# Side-chain replacements in a minibinder against a cotton phosphotransfer protein

The site on this histidine-containing phosphotransfer protein from Gossypium poses a mixed chemical problem. A binder must cover nonpolar side chains on its helices, accommodate the lysines and asparagines beside them, and pair with the exposed backbone of a strand near its C-terminus.

Target sequence: MYFKDSTAFLETIEEAMKTIPIDSIIVDNILHQLKGSSASVGANKVLKEVNKITRQVLGKGNLEGTKASILKLRKEYDSFKAKLEPYFQANSVAQVK

Starting minibinder, 91 residues: SKKEKKEAIKFLESIGFYVESKDKEDGGIEFRLDEEDRPPLSVYLNYKFEDYDEPVYYMKADEGPALLFPSLKELIDYLKIIFLDDEEEEQ

In silico complex, binder last:
């Protein structure tokens, strides 16, 4: 389920940022999963932040820029969850692989 | 209804979707949104889904799972929330 999985992904990314150097392979893998799932549910602002972080991990972005983008990602995810998770529960919307 | 379907098509086109394909046998329509920096997103109206007795309404990105809605109205209402409410609220 999108919300359960994505909450766990976010927690993993946030924990990974506490360790220097960051394991970019693990973080990139999680970002790829978030990208696909966020696109499928239409979490457009979450997707935008995922793309920023992906470029920063693959490119030469600095650590402070990456941290700022992760904070923004958390903010946008929490906002989307608060707004849409009740909608999923109330309207019996189903996610199928 | 035919009126609801016409309104849904107009709405989908107004937010950037275009008709990608039509199912000649069952009358389903696939709409597609191609934007940079995201997987392409498809919206399927009135399609058969193997585990369902009735045609379904769903949304799917190429690399993600399908999101199924119980009706056309609920699919369109959802799209209004994710495409209209937060990004253009001032404008």
């Amino acid at each position: 389920m999108y919300f359960k999985d994505s909450t766990a992904f976010l927690e993993t990314i946030e924990e990974a940022m506490k360790t220097i150097p960051i394991d970019s392979i693990i973080v990139d893998n999680i970002l790829h999963q978030l990208k696909g799932s966020s696109a499928s549910v239409g979490a457009n602002k979450v997707l935008k932040e995922v793309n920023k972080i992906t470029r920063q991990v693959l490119g030469k972005g600095n650590l402070e820029g990456t941290k700022a983008s992760i904070l923004k990602l958390r903010k946008e995810y929490d906002s989307f969850k608060a707004k849409l998770e009740p909608y999923f529960q109330a309207n019996s919307v189903a996610q199928v692989k | 209804s035919k009126k609801e379907k016409k309104e849904a098509i107009k709405f989908l086109e107004s937010i950037g979707f275009y008709v990608e394909s039509k199912d000649k046998e069952d009358g389903g329509i696939e709409f597609r949104l191609d934007e940079e920096d995201r997987p392409p997103l498809s919206v399927y109206l009135n399609y058969k889904f193997e585990d369902y007795d009735e045609p379904v309404y769903y949304m799917k990105a190429d690399e993600g799972p399908a999101l199924l809605f119980p009706s056309l109205k609920e699919l369109i209402d959802y799209l209004k929330i994710i495409f209209l409410d937060d990004e253009e609220e001032e404008q």

Structures and outcomes are computed, not measured: each effect comes from comparing how a structure prediction model scores the interfaces. Every trial modifies the working design, the best so far, and is judged against it.

## The pairing strand and acidic loop residues

Trial 1 makes the replacement A66T, and the score is essentially unchanged. Like Ala66, the threonine in the binder's fifth strand forms a backbone hydrogen bond with target Val96, an interaction that needs no particular side chain. New hydrogen bonds from binder Arg38 to target Ala39 and binder Glu63 to target Ser40 bring no net gain. Ala66 stays.

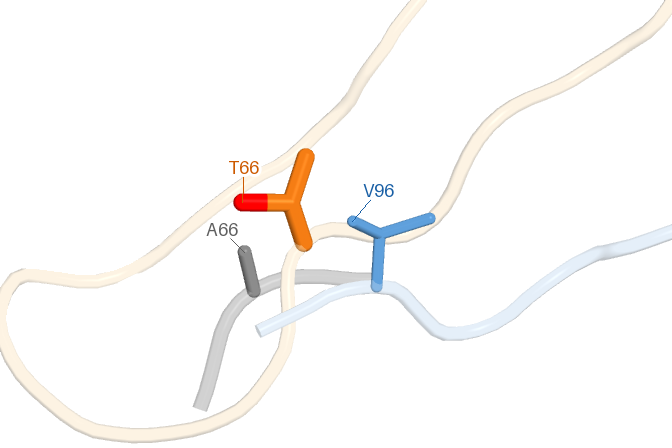
A66T beside target Val96, with the old side chain in gray, the new one in orange and target residues in blue. Throughout, dashed lines are the polar contacts of just the one model drawn; only those that persist from model to model count as bonds in the text.

In trial 2, E35D leaves predicted affinity level. The replacement shortens a loop side chain while keeping its charge, and neither form makes steady contact with the target. It is not retained.

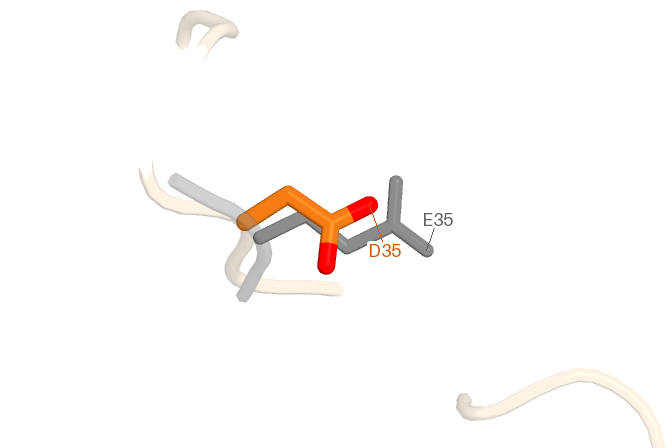
E35D, with no target residue near enough to draw.

E87D, in trial 3, also ties with the working design. Neither acid engages the target consistently from this loop near the binder's C-terminus, which probably explains the indifference to length. Glu87 remains.

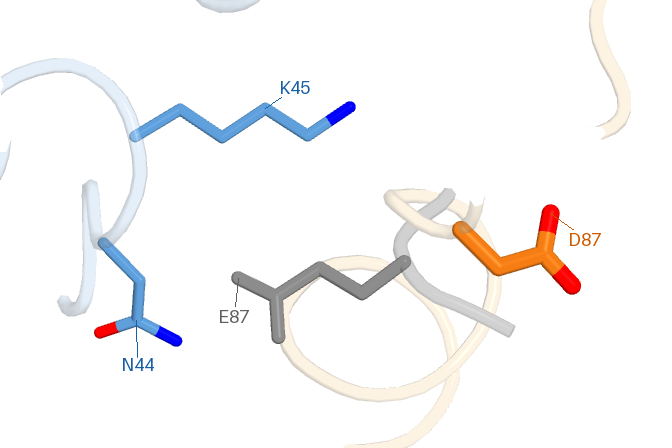
E87D with target Asn44 and Lys45.

## The end of the second helix and nearby loops

Trial 4 combines I82A and D86T and scores about the same. Ile82, in the binder's second helix, rests on target Gly42 and makes a backbone hydrogen bond to target Asn44, whereas alanine only grazes that area. Thr86 likewise lacks the backbone hydrogen bond that Asp86 makes to target Lys45. Binder Phe83 moves onto Gly42 and may partly compensate, though binder Ala61 and Pro65 lose packing elsewhere. Neither replacement is kept.

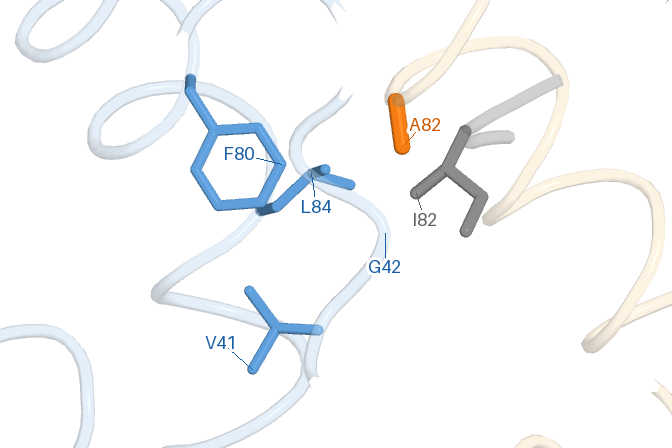
I82A among target Val41, Gly42, Phe80 and Leu84.

Trial 5 introduces E63N, with no appreciable effect on the score. This loop position has no steady target partner as either an acid or a neutral amide. The backbone hydrogen bond from binder Glu74 to target Tyr87 disappears without evident cost. Glu63 stays.

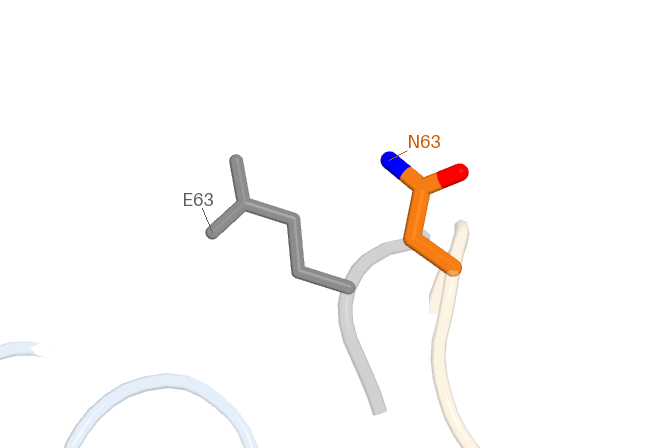
E63N, with no target residue within drawing range.

With G64D in trial 6, predicted affinity holds steady. The loop glycine only brushes target Ser40, and aspartate adds a marginal approach to target Lys97 without forming a salt bridge. Binder Pro70 and Tyr78 gain packing on target Ser92 and Val93, respectively, while binder Pro65 leaves Ser40. The glycine is kept.

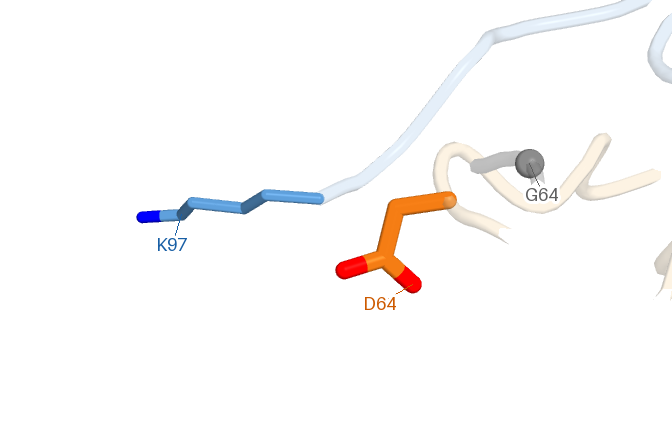
G64D near target Lys97, with the old binder overlaid on the new pose.

E87T, in trial 7, is neither superior nor inferior by the score. Threonine removes the charge but, like glutamate and aspartate, finds no lasting contact, so the working design stands.

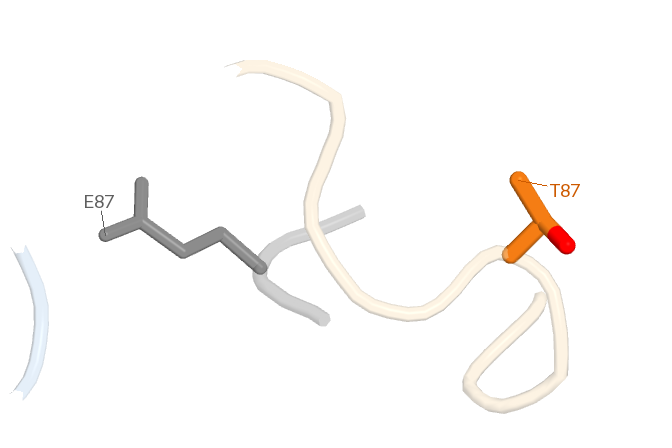
E87T, with the old binder overlaid on the new pose and no target residue close enough to show.

Trial 8 tests D86I, and the result is again level. The binder loop exchanges its backbone hydrogen bond to target Lys45 for isoleucine packing against target Asn44. The two arrangements appear to be of similar value, and Asp86 remains.

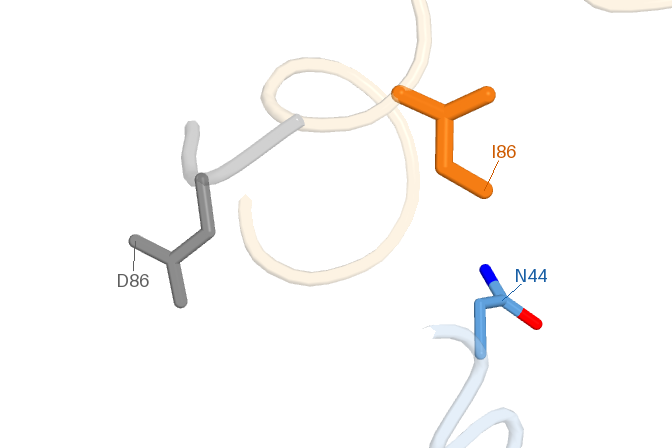
D86I beside target Asn44, with the old binder overlaid on the new pose.

## Along the fifth strand

In trial 9, A66Q makes no real difference to predicted affinity. Glutamine preserves the backbone pairing with target Val96, but its longer polar side chain adds no contact. It is not adopted.

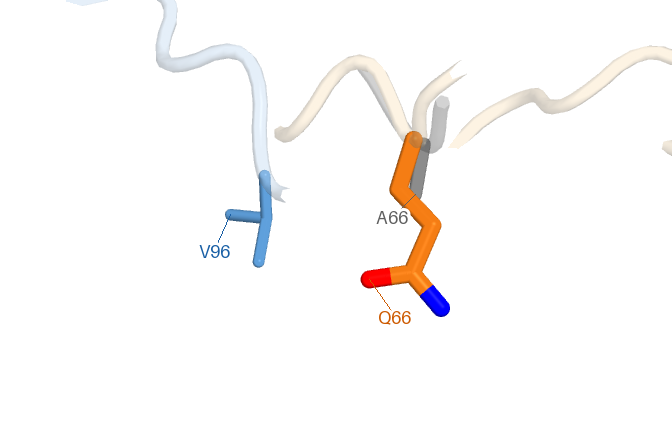
A66Q next to target Val96.

Trial 10 pairs Y52F with L67I and is inferior by the score. The model cannot place this variant on the target with confidence, so its contacts cannot be read. In the working design, binder Tyr52 lies in a loop with no steady target contact, while binder Leu67 packs against target Val41, Phe88, Val93 and Gln95. Branching nearer the backbone could spoil that largely nonpolar fit, but the loss of the tyrosine hydroxyl is not tested separately. Both replacements are dropped.

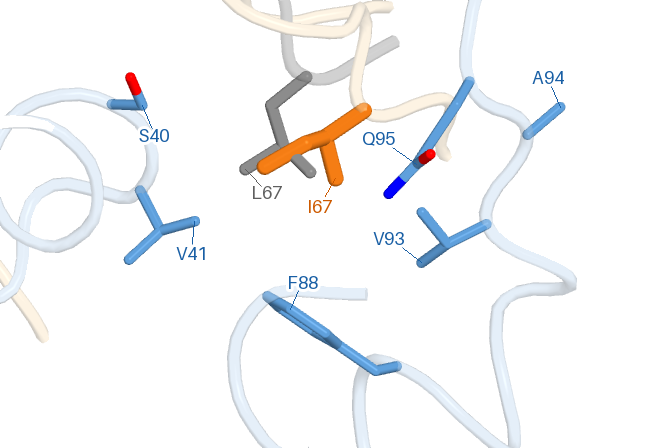
L67I amid target Ser40, Val41, Phe88, Val93, Ala94 and Gln95.

## The face of the second helix

Trial 11 makes I82V, and predicted affinity rises. Valine keeps isoleucine's packing on target Gly42 and its backbone hydrogen bond to target Asn44, and it also meets target Leu84. Binder Asp85 gains a salt bridge with target Lys83, and binder Arg38 a hydrogen bond to the backbone of target Ala39, although binder Met59 and Pro65 lose some packing. One inference is that valine lets the helix settle more closely while still filling space that alanine barely reached. Val82 enters the working design.

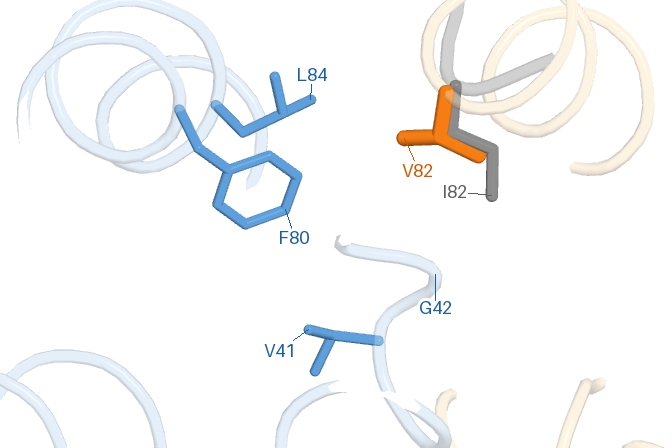
I82V among target Val41, Gly42, Phe80 and Leu84.

D62E and E74I together, in trial 12, are superior by the score. Loop position 62 has no steady target contact before or after. On the helix, Ile74 retains the backbone hydrogen bond to target Tyr87 and adds packing against that residue and target Asn91. Binder Tyr78 gains a backbone hydrogen bond to Tyr87, and binder Met59 returns to target Val41. A nonpolar side chain plausibly suits the aromatic ring better than a carboxylate does, but neither replacement is isolated. Both are carried forward.

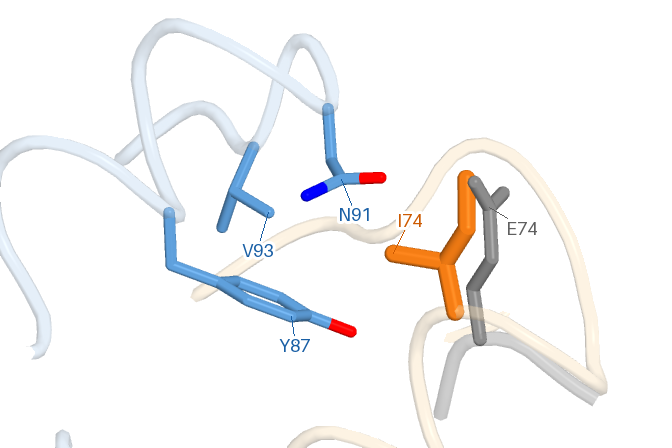
E74I with target Tyr87, Asn91 and Val93.

Predicted affinity falls with Y78V in trial 13. Tyr78, midway along the binder's helix, packs against target Val41, Leu84, Tyr87 and Phe88, and hydrogen bonds to both the Val41 backbone and Tyr87. Valine keeps only the packing on Tyr87 and Phe88, and binder Ile74 also loses its hold on Tyr87. The short side chain probably leaves this hydrophobic patch underfilled. Tyr78 is retained.

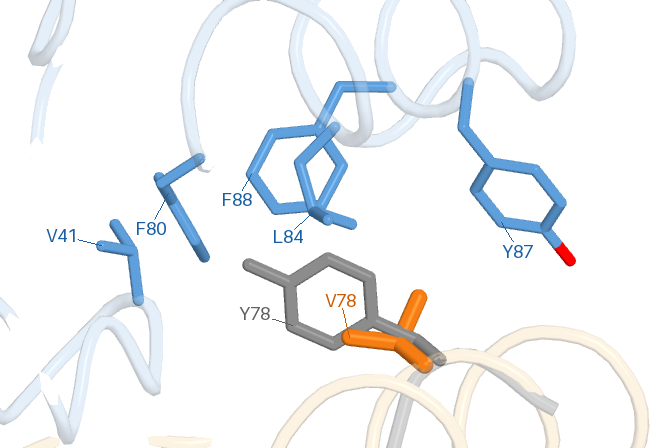
Y78V facing target Val41, Phe80, Leu84, Tyr87 and Phe88.

Trial 14 tries Y78M, which scores on a par with the working design. Methionine gives up target Val41 and Phe88 but preserves packing on target Leu84 and Tyr87 and the backbone hydrogen bond to Tyr87. Binder Pro65 also picks up target Ser37. Taken with the valine result, this suggests that reach and nonpolar bulk matter more than the tyrosine hydroxyl. With no gain, Tyr78 stays.

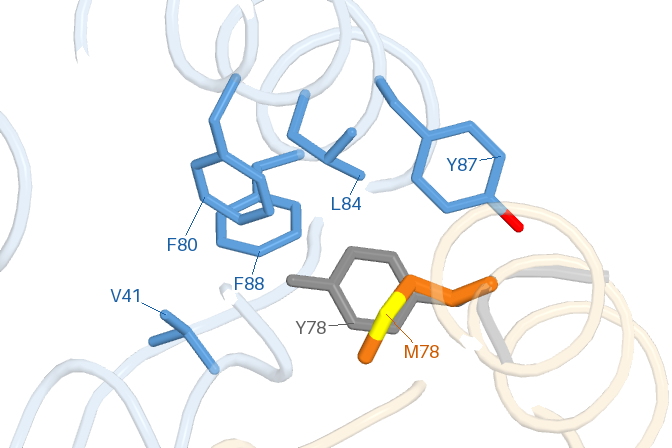
Y78M facing target Val41, Phe80, Leu84, Tyr87 and Phe88.

## The fifth strand and its flanking loops

Trial 15 applies A66T to the current working design, and predicted affinity rises. Threonine keeps the backbone pairing with target Val96 and now also packs against it, as suits a beta-branched residue in a strand. Binder Leu41 and Pro65 gain packing on target Ser40 and Ser37, respectively, while binder Phe49 leaves Val96 and binder Ala61 loses contacts with target Ala39 and Ser40. The same replacement was neutral in trial 1, so the intervening changes may have brought Val96 within its reach. Thr66 is adopted.

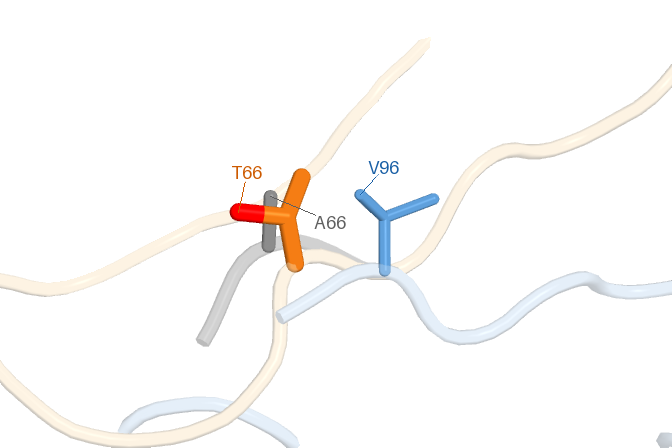
A66T against target Val96.

In trial 16, P70S with F83Y is far inferior by the score. Pro70, in the loop after the binder's fifth strand, rests on target Ser92, whereas serine only skims target Asn91. Helix position 83 packs on target Asn44 with either ring, but binder Val82 loses its hydrogen bond to Asn44 and binder Arg38 its bond to target Ala39. A loosened loop or a poorly accommodated hydroxyl could be responsible, and the trial cannot separate them. Neither is kept.

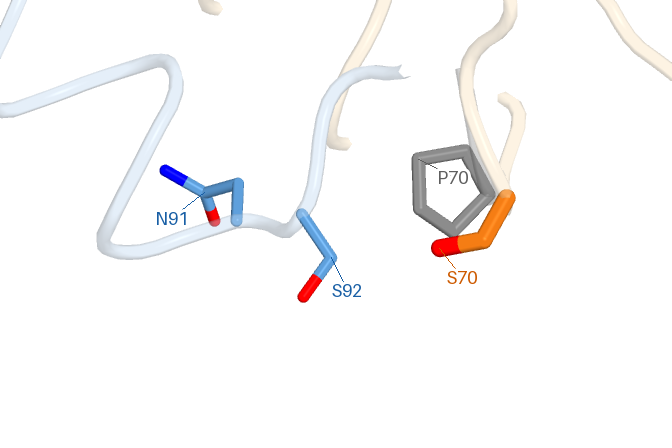
P70S near target Asn91 and Ser92.

E63N returns in trial 17, and predicted affinity falls. Binder Glu63 now lies lightly against target His32, Gly36, Ser37 and Ser40, while asparagine has no steady partner. Binder Ala61 and Pro65 gain contacts around target Ala39 and Ser40, but binder Met59 leaves target Val41 and binder Asp86 loses a salt bridge with target Lys45. The faint local contacts hardly explain why a previously neutral replacement now costs something. Glu63 remains.

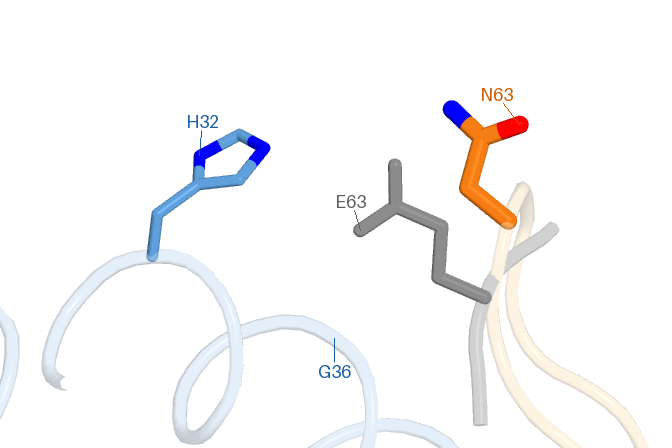
E63N near target His32 and Gly36.

## The third strand and the loop before it

Trial 18 combines P39V and L41D, and predicted affinity falls sharply. Binder Pro39 packs on target Lys35 and Ala39. Valine keeps Ala39 but shifts toward target Gly42 and Leu47, with a backbone hydrogen bond to target Asn44. In the strand, Asp41 loses leucine's packing on target Ser40. Binder Asp37 also loses its hydrogen bond to target Asn51, and binder Arg38 its bonds to Ala39 and Asn44. Removing the proline may reshape the loop, and a charge may be unwelcome at position 41, but the effects are confounded. Both are discarded.

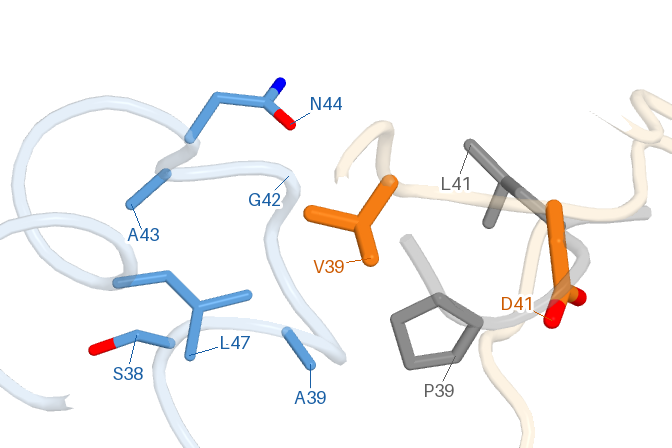
P39V and L41D with target Ser38, Ala39, Gly42, Ala43, Asn44 and Leu47, the old binder overlaid on the new pose.

L41F and I74L, in trial 19, give a design that is far inferior by the score. Binder Phe41 touches target Ala39 as well as Ser40. Binder Leu74 keeps target Asn91 and the backbone hydrogen bond to target Tyr87 but no longer packs on Tyr87. Binder Tyr78 loses its own hydrogen bond to Tyr87, and binder Pro70 leaves target Ser92. Crowding by phenylalanine or a poorer fit of leucine could each shift the binder, so neither can be singled out. The working design is unchanged.

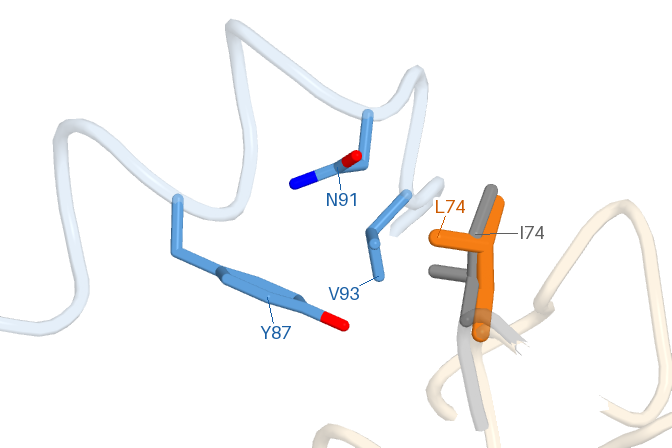
I74L with target Tyr87, Asn91 and Val93.

## The resulting interface

The best design overall is that of trial 15, carrying D62E, A66T, E74I and I82V. It is far superior to the start by the score, and its interface is predicted with confidence.

Final sequence: SKKEKKEAIKFLESIGFYVESKDKEDGGIEFRLDEEDRPPLSVYLNYKFEDYDEPVYYMKAEEGPTLLFPSLKILIDYLKIVFLDDEEEEQ

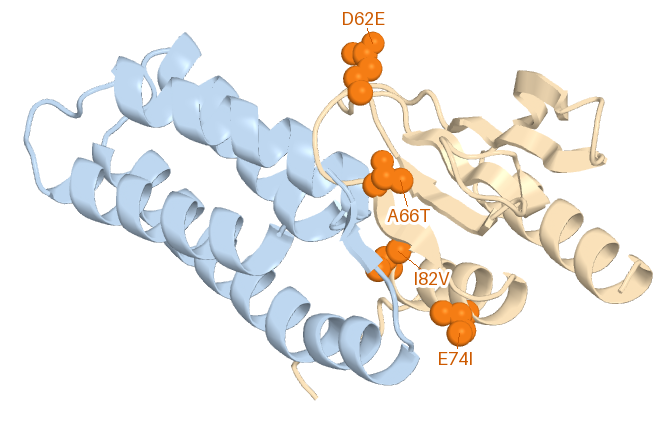
The final complex, with the target in pale blue, the binder in pale orange and side chains that differ from the start as orange spheres.

The predictions favor a nonpolar helix face against target Leu84, Tyr87 and Phe88. On the binder, this means a long or aromatic side chain at 78 (tyrosine or methionine, rather than valine), a compact valine at 82, and Ile81 alongside. Isoleucine at 74 is probably useful too, though it appears only in a paired trial.

They also favor backbone pairing of binder positions 66 and 68 with target Val96 and Ala94. Threonine at 66 adds packing once the other retained replacements are present, and Leu67 covers target Val41 and Phe88. At the polar rim, binder Asp37 and Arg38 hydrogen bond to target Asn51, Ala39 and Asn44, while binder Asp85, Asp86 and Glu89 meet target Lys83 and Lys45.

The replacements tried at binder positions 35, 64, 86 and 87 make little difference. The predictions disfavor a short side chain at 78, asparagine at 63 in the improved design, and the pairs Y52F/L67I, P70S/F83Y, P39V/L41D and L41F/I74L. Without separate tests, the cautious course is to preserve Pro39, Pro70, Leu41, Leu67 and Ile74, since even a conservative hydrophobic exchange may disturb the modelled fit.